Engineer: The target is an HMA domain-containing protein from Chitinophagaceae, possibly just one domain of it, and the binder is a 94-residue minibinder.

Target: MKVRHIVCYIMASIAILCCYSCKKTDANREDEIIATGIKEIKLPQQYNWLVVLPGLGCRGCIQEAEAFMKTYVEKPNIMFVLTKVQSMKILEQKVGKTLHDRQNVYIDKQGYFDIPTNNTIYPCIVQLDNGKPVQHQFQSPANGQAFQLLKTKIE

Starting design: GERIIRRILRRIKRILMRIYRRLMRRMRRIMRIMRRLKRIMERIMRKGDQGGEEDKRLHRATKEYYKYKDEFRKNAILATLVVHLIKIIELLLA

Here is the predicted structure of the unmutated complex.
Amino acid sequence: MKVRHIVCYIMASIAILCCYSCKKTDANREDEIIATGIKEIKLPQQYNWLVVLPGLGCRGCIQEAEAFMKTYVEKPNIMFVLTKVQSMKILEQKVGKTLHDRQNVYIDKQGYFDIPTNNTIYPCIVQLDNGKPVQHQFQSPANGQAFQLLKTKIE
Amino acid sequence: GERIIRRILRRIKRILMRIYRRLMRRMRRIMRIMRRLKRIMERIMRKGDQGGEEDKRLHRATKEYYKYKDEFRKNAILATLVVHLIKIIELLLA
């Protein structure tokens, strides 16, 4: 009894030290959240791009994402994930199209794509290969050409 | 002998308990800072489109918030380790 308890605490302490020594970067955390979210929503493999659009955050960045969605929501190879949605009615009025009934629009009420890094306030563009995320970038003041670059890749 | 070892273990336990209390106090302070930063972020986002300067202020506050969140996590891991070490010493003293 006493020896079993001591061994358990020693093993737990070693595991804790291993966790403390592991330094996850924000990029690694972002990769994990994106990959997990794709699995949770069972994203079909036909999509080449995933665009995560938060309803709350950097206003200029969100406006760029909304303009992109207005033009490209009808593209069959782009999945739009809407997070932190404040009003679907207002968003649909801005876009001029219904969004809630589209196969390529996912409303993330569970928060699977709420990214817990300092990039949580920015729209995210995810490149997909056979349903797997290969890289991501954010539309931000420091990276203001992200959607413009995406336009060139899909046209 | 064994009496000396037990005296040393009790001293180590007292030191570890002091370290634990210090870590918990630091974590509470970090939580207060994070709450203040969260209120700043929410105030900026509630004001609507204020242009590039407000977006920059939001970026800085968000960056600070997540910096403190990482510090909170590191202190929580250390506090858990200290608790486990205290438990080991308690079992050795029993």

Where do they meet?

Analyst: The binder's second helix lies along the target's largely hydrophobic N-terminal helix, passes target D26 and R29, and meets the target loops around G57 and N118. The binder's first helix also reaches the G57 loop. All structures and binding effects here are inferred by computation, not observed in experiments.

Engineer: What does R46Y do? This arginine in the binder's first helix has no lasting contact with the target.

Analyst: The predicted effect is positive, and the mutant becomes the incumbent, the best design so far, on which new mutants are built and judged. Y46 rests against target L56, probably giving that leucine a better nonpolar partner than a flexible, charged arginine.

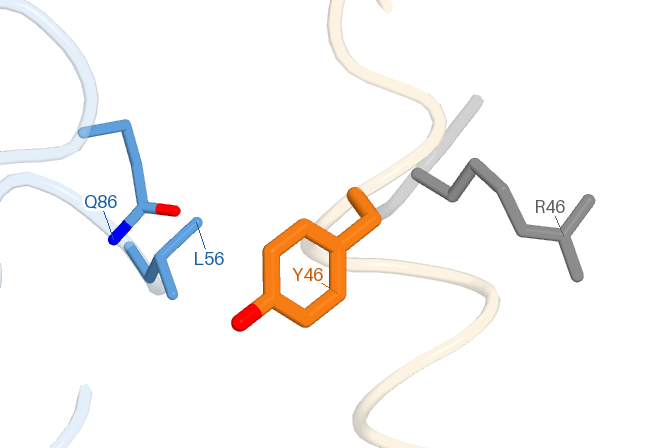
R46Y is shown near target L56 and Q86, with the old side chain gray, the new one orange and target residues blue. In every panel, a dashed line is a polar contact in that particular model; the discussion ignores those that don't recur across predictions.

Engineer: And I77L, where the isoleucine leans on target Y20?

Analyst: The prediction is essentially unchanged, so the incumbent stays. L77 reaches target I16 and C19 as well as Y20, but touching more residues need not mean a better fit.

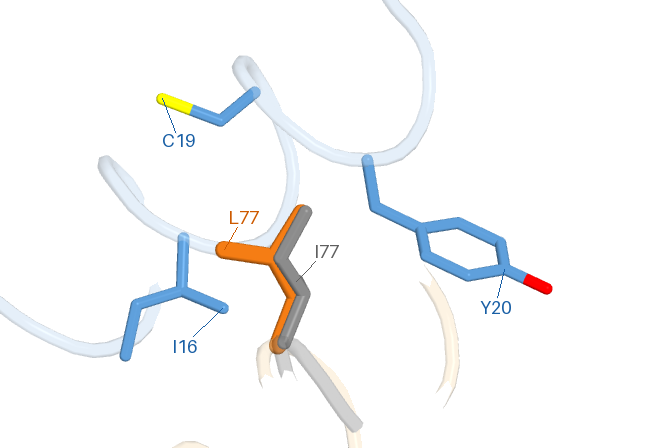
I77L is shown with target I16, C19 and Y20.

Engineer: Binder L91 sits against target H5, I6 and Y9. What happens with L91D?

Analyst: It is predicted to be harmless, though it is not kept. D91 only grazes target Y9, and binder I88 loses target I10. The contacts don't explain why shedding this packing costs so little.

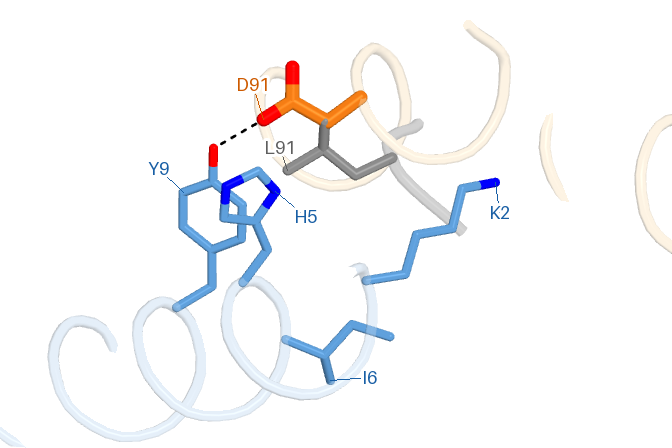
L91D appears beside target K2, H5, I6 and Y9.

Engineer: What about K74Q, at a lysine lying against target Y20?

Analyst: It comes out level in the prediction and is set aside. Glutamine also lies against Y20, suggesting that this contact needs no positive charge.

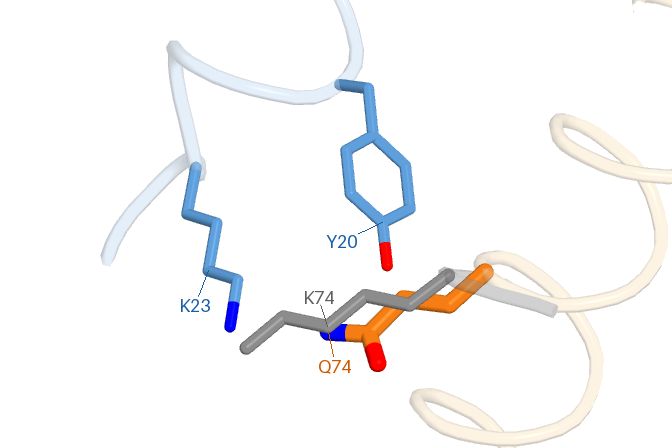
K74Q is drawn with target Y20 and K23.

Engineer: How do L78T and L81A fare together? L78 touches target Y20, and L81 touches target S13 and L17.

Analyst: Their predicted effect is neutral, and both leucines stay. T78 has no stable contact, while A81 just brushes target I16. The rest of the long interface may compensate.

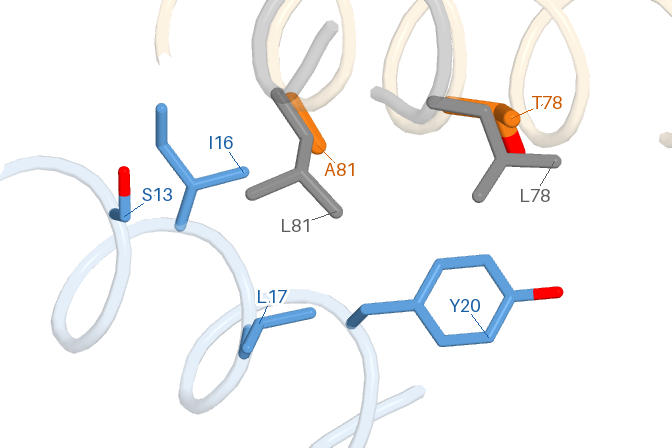
L78T and L81A are shown with target S13, I16, L17 and Y20.

Engineer: Binder H59 hydrogen-bonds to target Y122. What does H59E do?

Analyst: This mutant is predicted to bind more tightly and becomes the incumbent, with Y46 retained. E59 keeps the bond to Y122, and binder K63 now meets target N118. A carboxylate at this reach may accept the tyrosine's hydrogen bond better than histidine does.

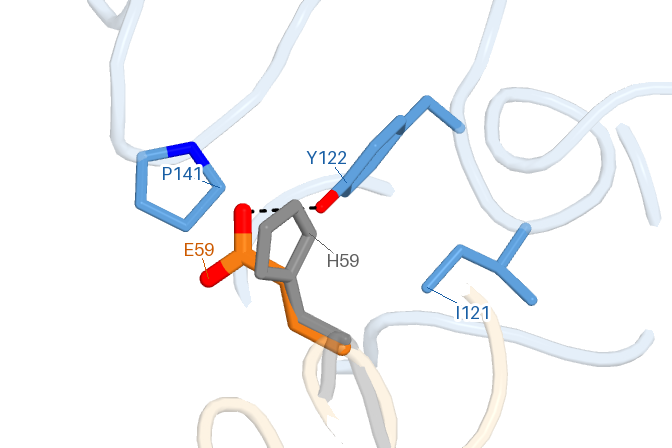
H59E appears with target I121, Y122 and P141.

Engineer: And K74A with H84N? The lysine contacts target Y20, and the histidine contacts target Y9 and I16.

Analyst: The pair ties with the incumbent in the prediction and is dropped. A74 lets go of Y20, while N84 keeps Y9 and hydrogen-bonds to target S13. Binder L81 gains target I16, and binder I88 loses target I10, so gains and losses may cancel.

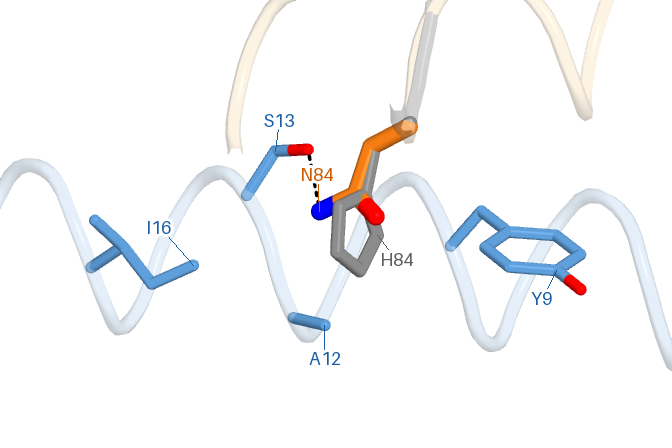
H84N is drawn beside target Y9, A12, S13 and I16.

Engineer: What about G51T with D70K? G51 is in a binder loop with no persistent target contact. D70 forms a salt bridge with target R29 but sits near the like charge of target D26.

Analyst: The mutant comes out ahead in the prediction, and both substitutions join the incumbent. K70 reverses the pairing, bridging to D26 while sitting near positive R29. T51 still has no lasting contact, but binder Q50 now hydrogen-bonds to the backbone of target G57, and binder K63 loses target N118. A better charge arrangement or a less flexible loop could be responsible, but neither substitution is isolated.

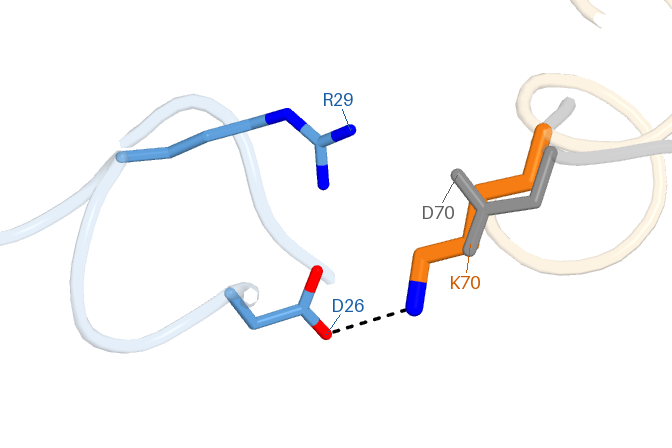
D70K is shown with target D26 and R29.

Engineer: Binder Y66 nestles against target P116, T117, N118 and T120, and binder L78 against target Y20. What comes of Y66F with L78A?

Analyst: Predicted binding hardly moves, so the incumbent stands. F66 keeps the same partners, probably through its ring, while A78 loses Y20. Among other shifts, binder H84 gains a hydrogen bond to target S13, and binder E59 loses its packing against target Y122.

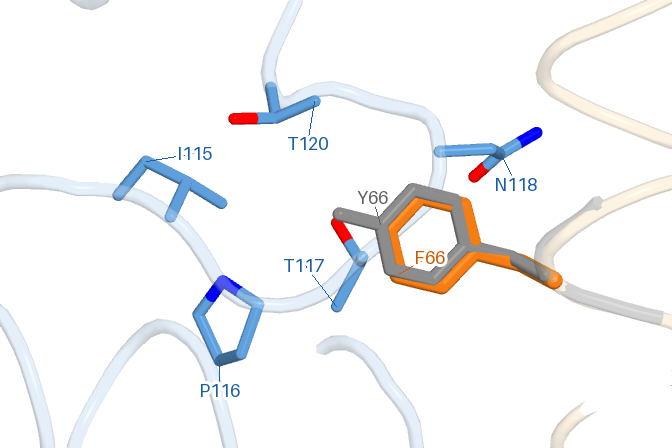
Y66F appears with target I115, P116, T117, N118 and T120.

Engineer: What does K74A do alone, given the lysine's contact with target Y20?

Analyst: It is predicted to be harmless but is not adopted. Binder positions 74 and 78 both lose Y20, binder H84 loses target I16, and binder L91 loses its backbone hydrogen bond to target K2. The lysine seems dispensable.

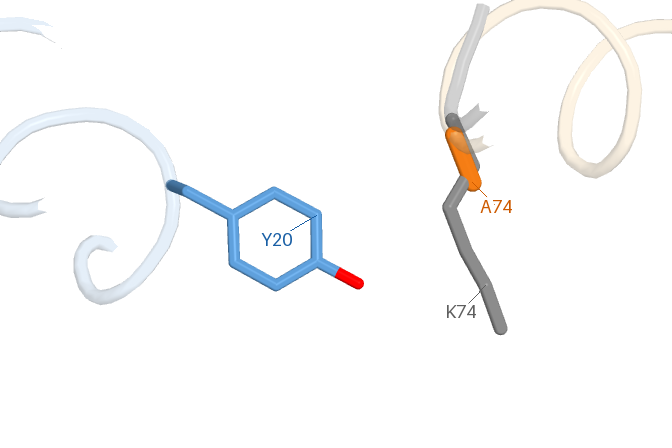
K74A is drawn beside target Y20.

Engineer: And T80V, where the threonine only skims target I16?

Analyst: The predicted effect is negligible, so T80 stays. Valine, with a methyl in place of the hydroxyl, settles against I16, but perhaps buries too little extra surface to matter.

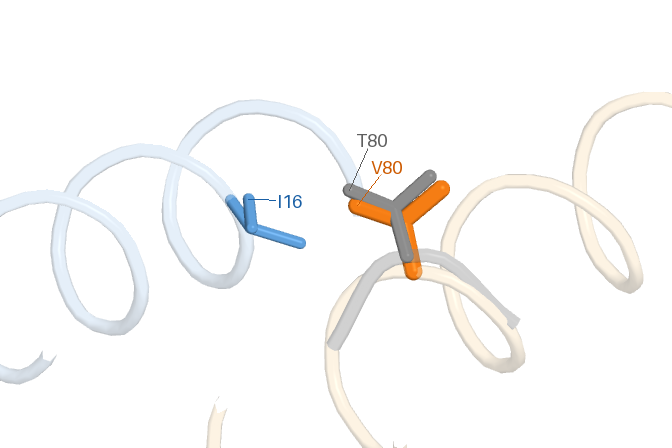
T80V is shown next to target I16.

Engineer: Binder L92 touches target I6. How does L92F fare?

Analyst: It comes out even in the prediction and is not kept. Phenylalanine touches the same isoleucine, and its larger ring apparently finds nothing more to cover.

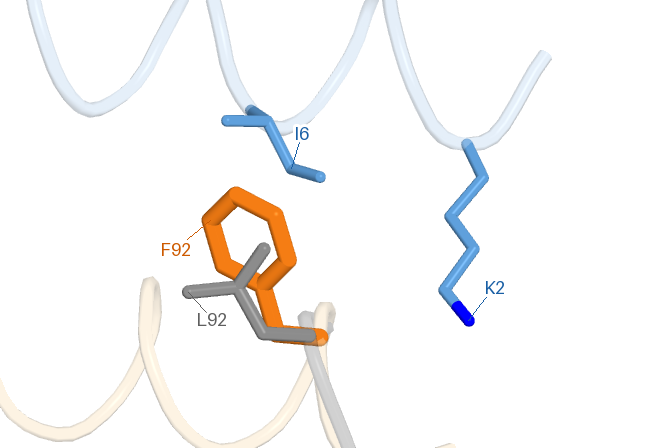
L92F appears with target K2 and I6.

Engineer: What about Y66F alone, at the tyrosine against target P116, T117, N118 and T120?

Analyst: The mutant is predicted to bind about as well as the incumbent, which stays. F66 preserves those contacts, while binder K63 gains target N118 and binder T80 gains target I16. The tyrosine's hydroxyl appears unnecessary.

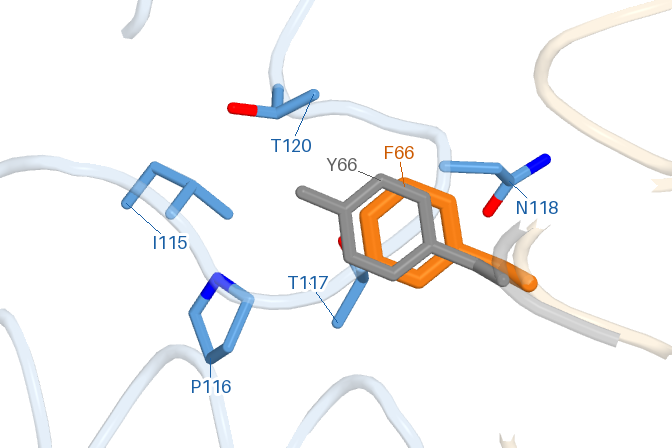
Y66F is drawn among target I115, P116, T117, N118 and T120.

Engineer: And E59D with L91V? E59 hydrogen-bonds to target Y122 and rests against it. L91 contacts target H5, I6 and Y9, with a backbone hydrogen bond to target K2.

Analyst: This mutant is predicted to bind more weakly and is discarded. D59 keeps the bond to Y122 but loses the packing. V91 touches K2, H5, I6 and Y9 without the backbone bond, and binder K63 gains target N118. Since position 91 tolerates aspartate in an earlier mutant, the shorter acid at 59 is the likelier cause, though the pair cannot prove it.

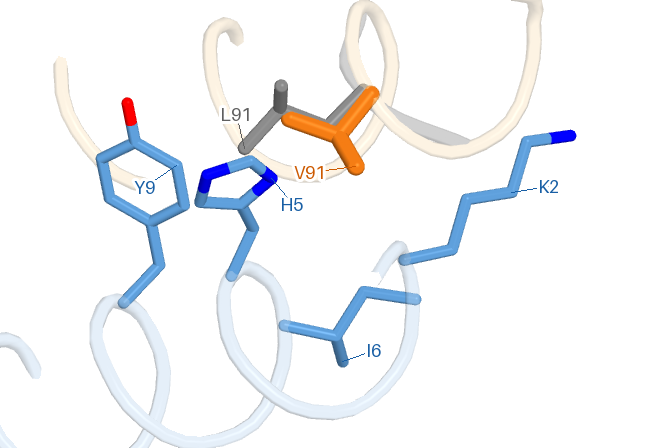
L91V is shown with target K2, H5, I6 and Y9.

Engineer: What happens with L92P, at the leucine against target I6?

Analyst: The predicted effect is neutral, and L92 remains. P92 loses I6, as does binder L91, and binder A94 loses its backbone hydrogen bond to target K2. Proline disrupts helices, but fraying so near the chain's end may cost little.

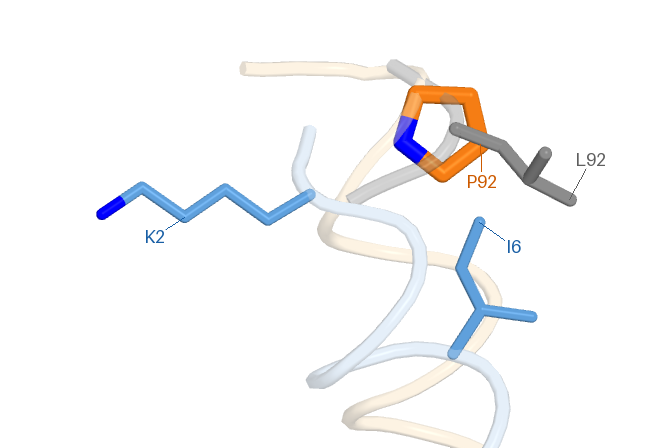
L92P appears beside target K2 and I6.

Engineer: And L78A alone, shortening the leucine that meets target Y20?

Analyst: It is predicted to be neither helpful nor harmful, so the incumbent holds. A78 loses Y20. Binder H84 trades target I16 for A12 and a hydrogen bond to S13, and binder I88 trades target I10 for I6. The helices seem able to settle in several comparable ways.

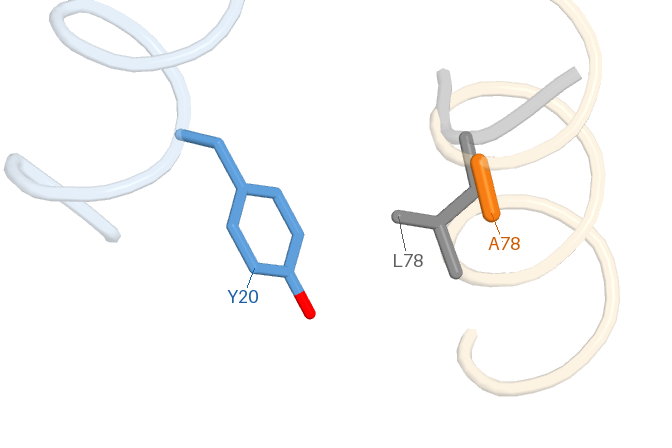
L78A is drawn with target Y20.

Engineer: What about T62K with R73F? T62 sits against target N118 and I121, and R73 lies near the like charge of target R29.

Analyst: The mutant comes out far behind in the prediction and is rejected. K62 keeps both partners, hydrogen-bonds to the side chain and backbone of N118, and reaches target Y122. F73 meets target K23, and binder Y66 bonds to the backbone of target T117. However, binder E59 loses its packing against Y122, binder K70 its salt bridge with target D26, and binder L78 its contact with target Y20. The long lysine may crowd E59, or the phenylalanine may disturb the charged patch, and their effects cannot be separated.

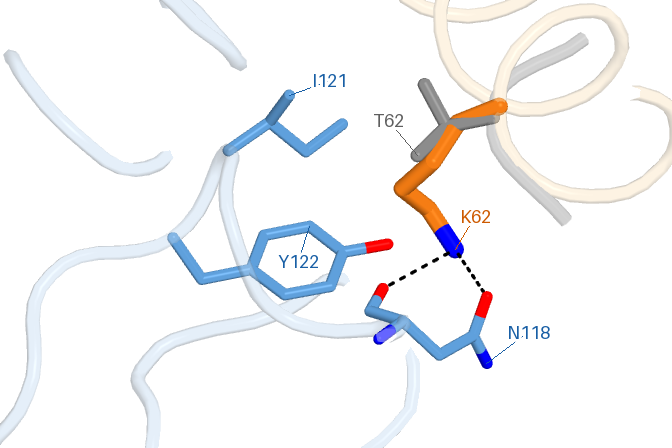
T62K is shown with target N118, I121 and Y122.

Engineer: Which design is best overall?

Analyst: The incumbent carrying R46Y, G51T, H59E and D70K. It comes out far ahead of the start in the prediction, and its interface is modelled with confidence.

Final design: GERIIRRILRRIKRILMRIYRRLMRRMRRIMRIMRRLKRIMERIMYKGDQTGEEDKRLERATKEYYKYKKEFRKNAILATLVVHLIKIIELLLA

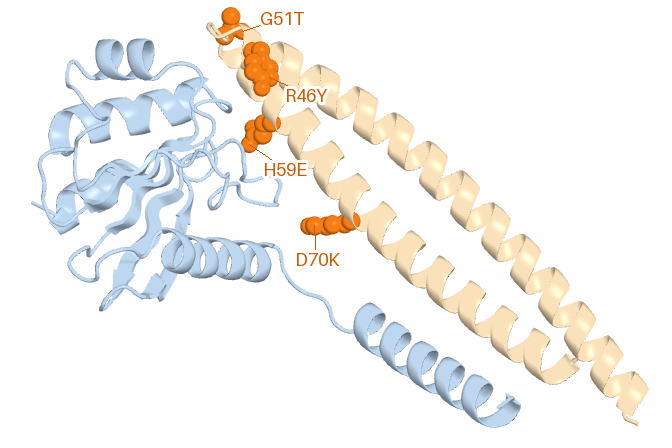
The final complex is shown with the target pale blue, the binder pale orange and the side chains that differ from the start as orange spheres.

Engineer: So what does this target want from a binder?

Analyst: At the target's loops, the predictions favor tyrosine at binder position 46 against target L56, and glutamate at 59 against target Y122. They also favor lysine at 70, facing target D26, together with threonine at 51. Either tyrosine or phenylalanine serves at 66. Binder M45, D55 and L58 also contact the loops, but their importance is untested.

Along the target's N-terminal helix, binder positions from 74 to 92 supply mostly nonpolar packing that tolerates many substitutions, with no predicted gain from any tried. The predictions argue against E59D with L91V, and strongly against T62K with R73F. They favor keeping glutamate's reach at 59 and a compact residue at 62, though both lessons rest on paired substitutions.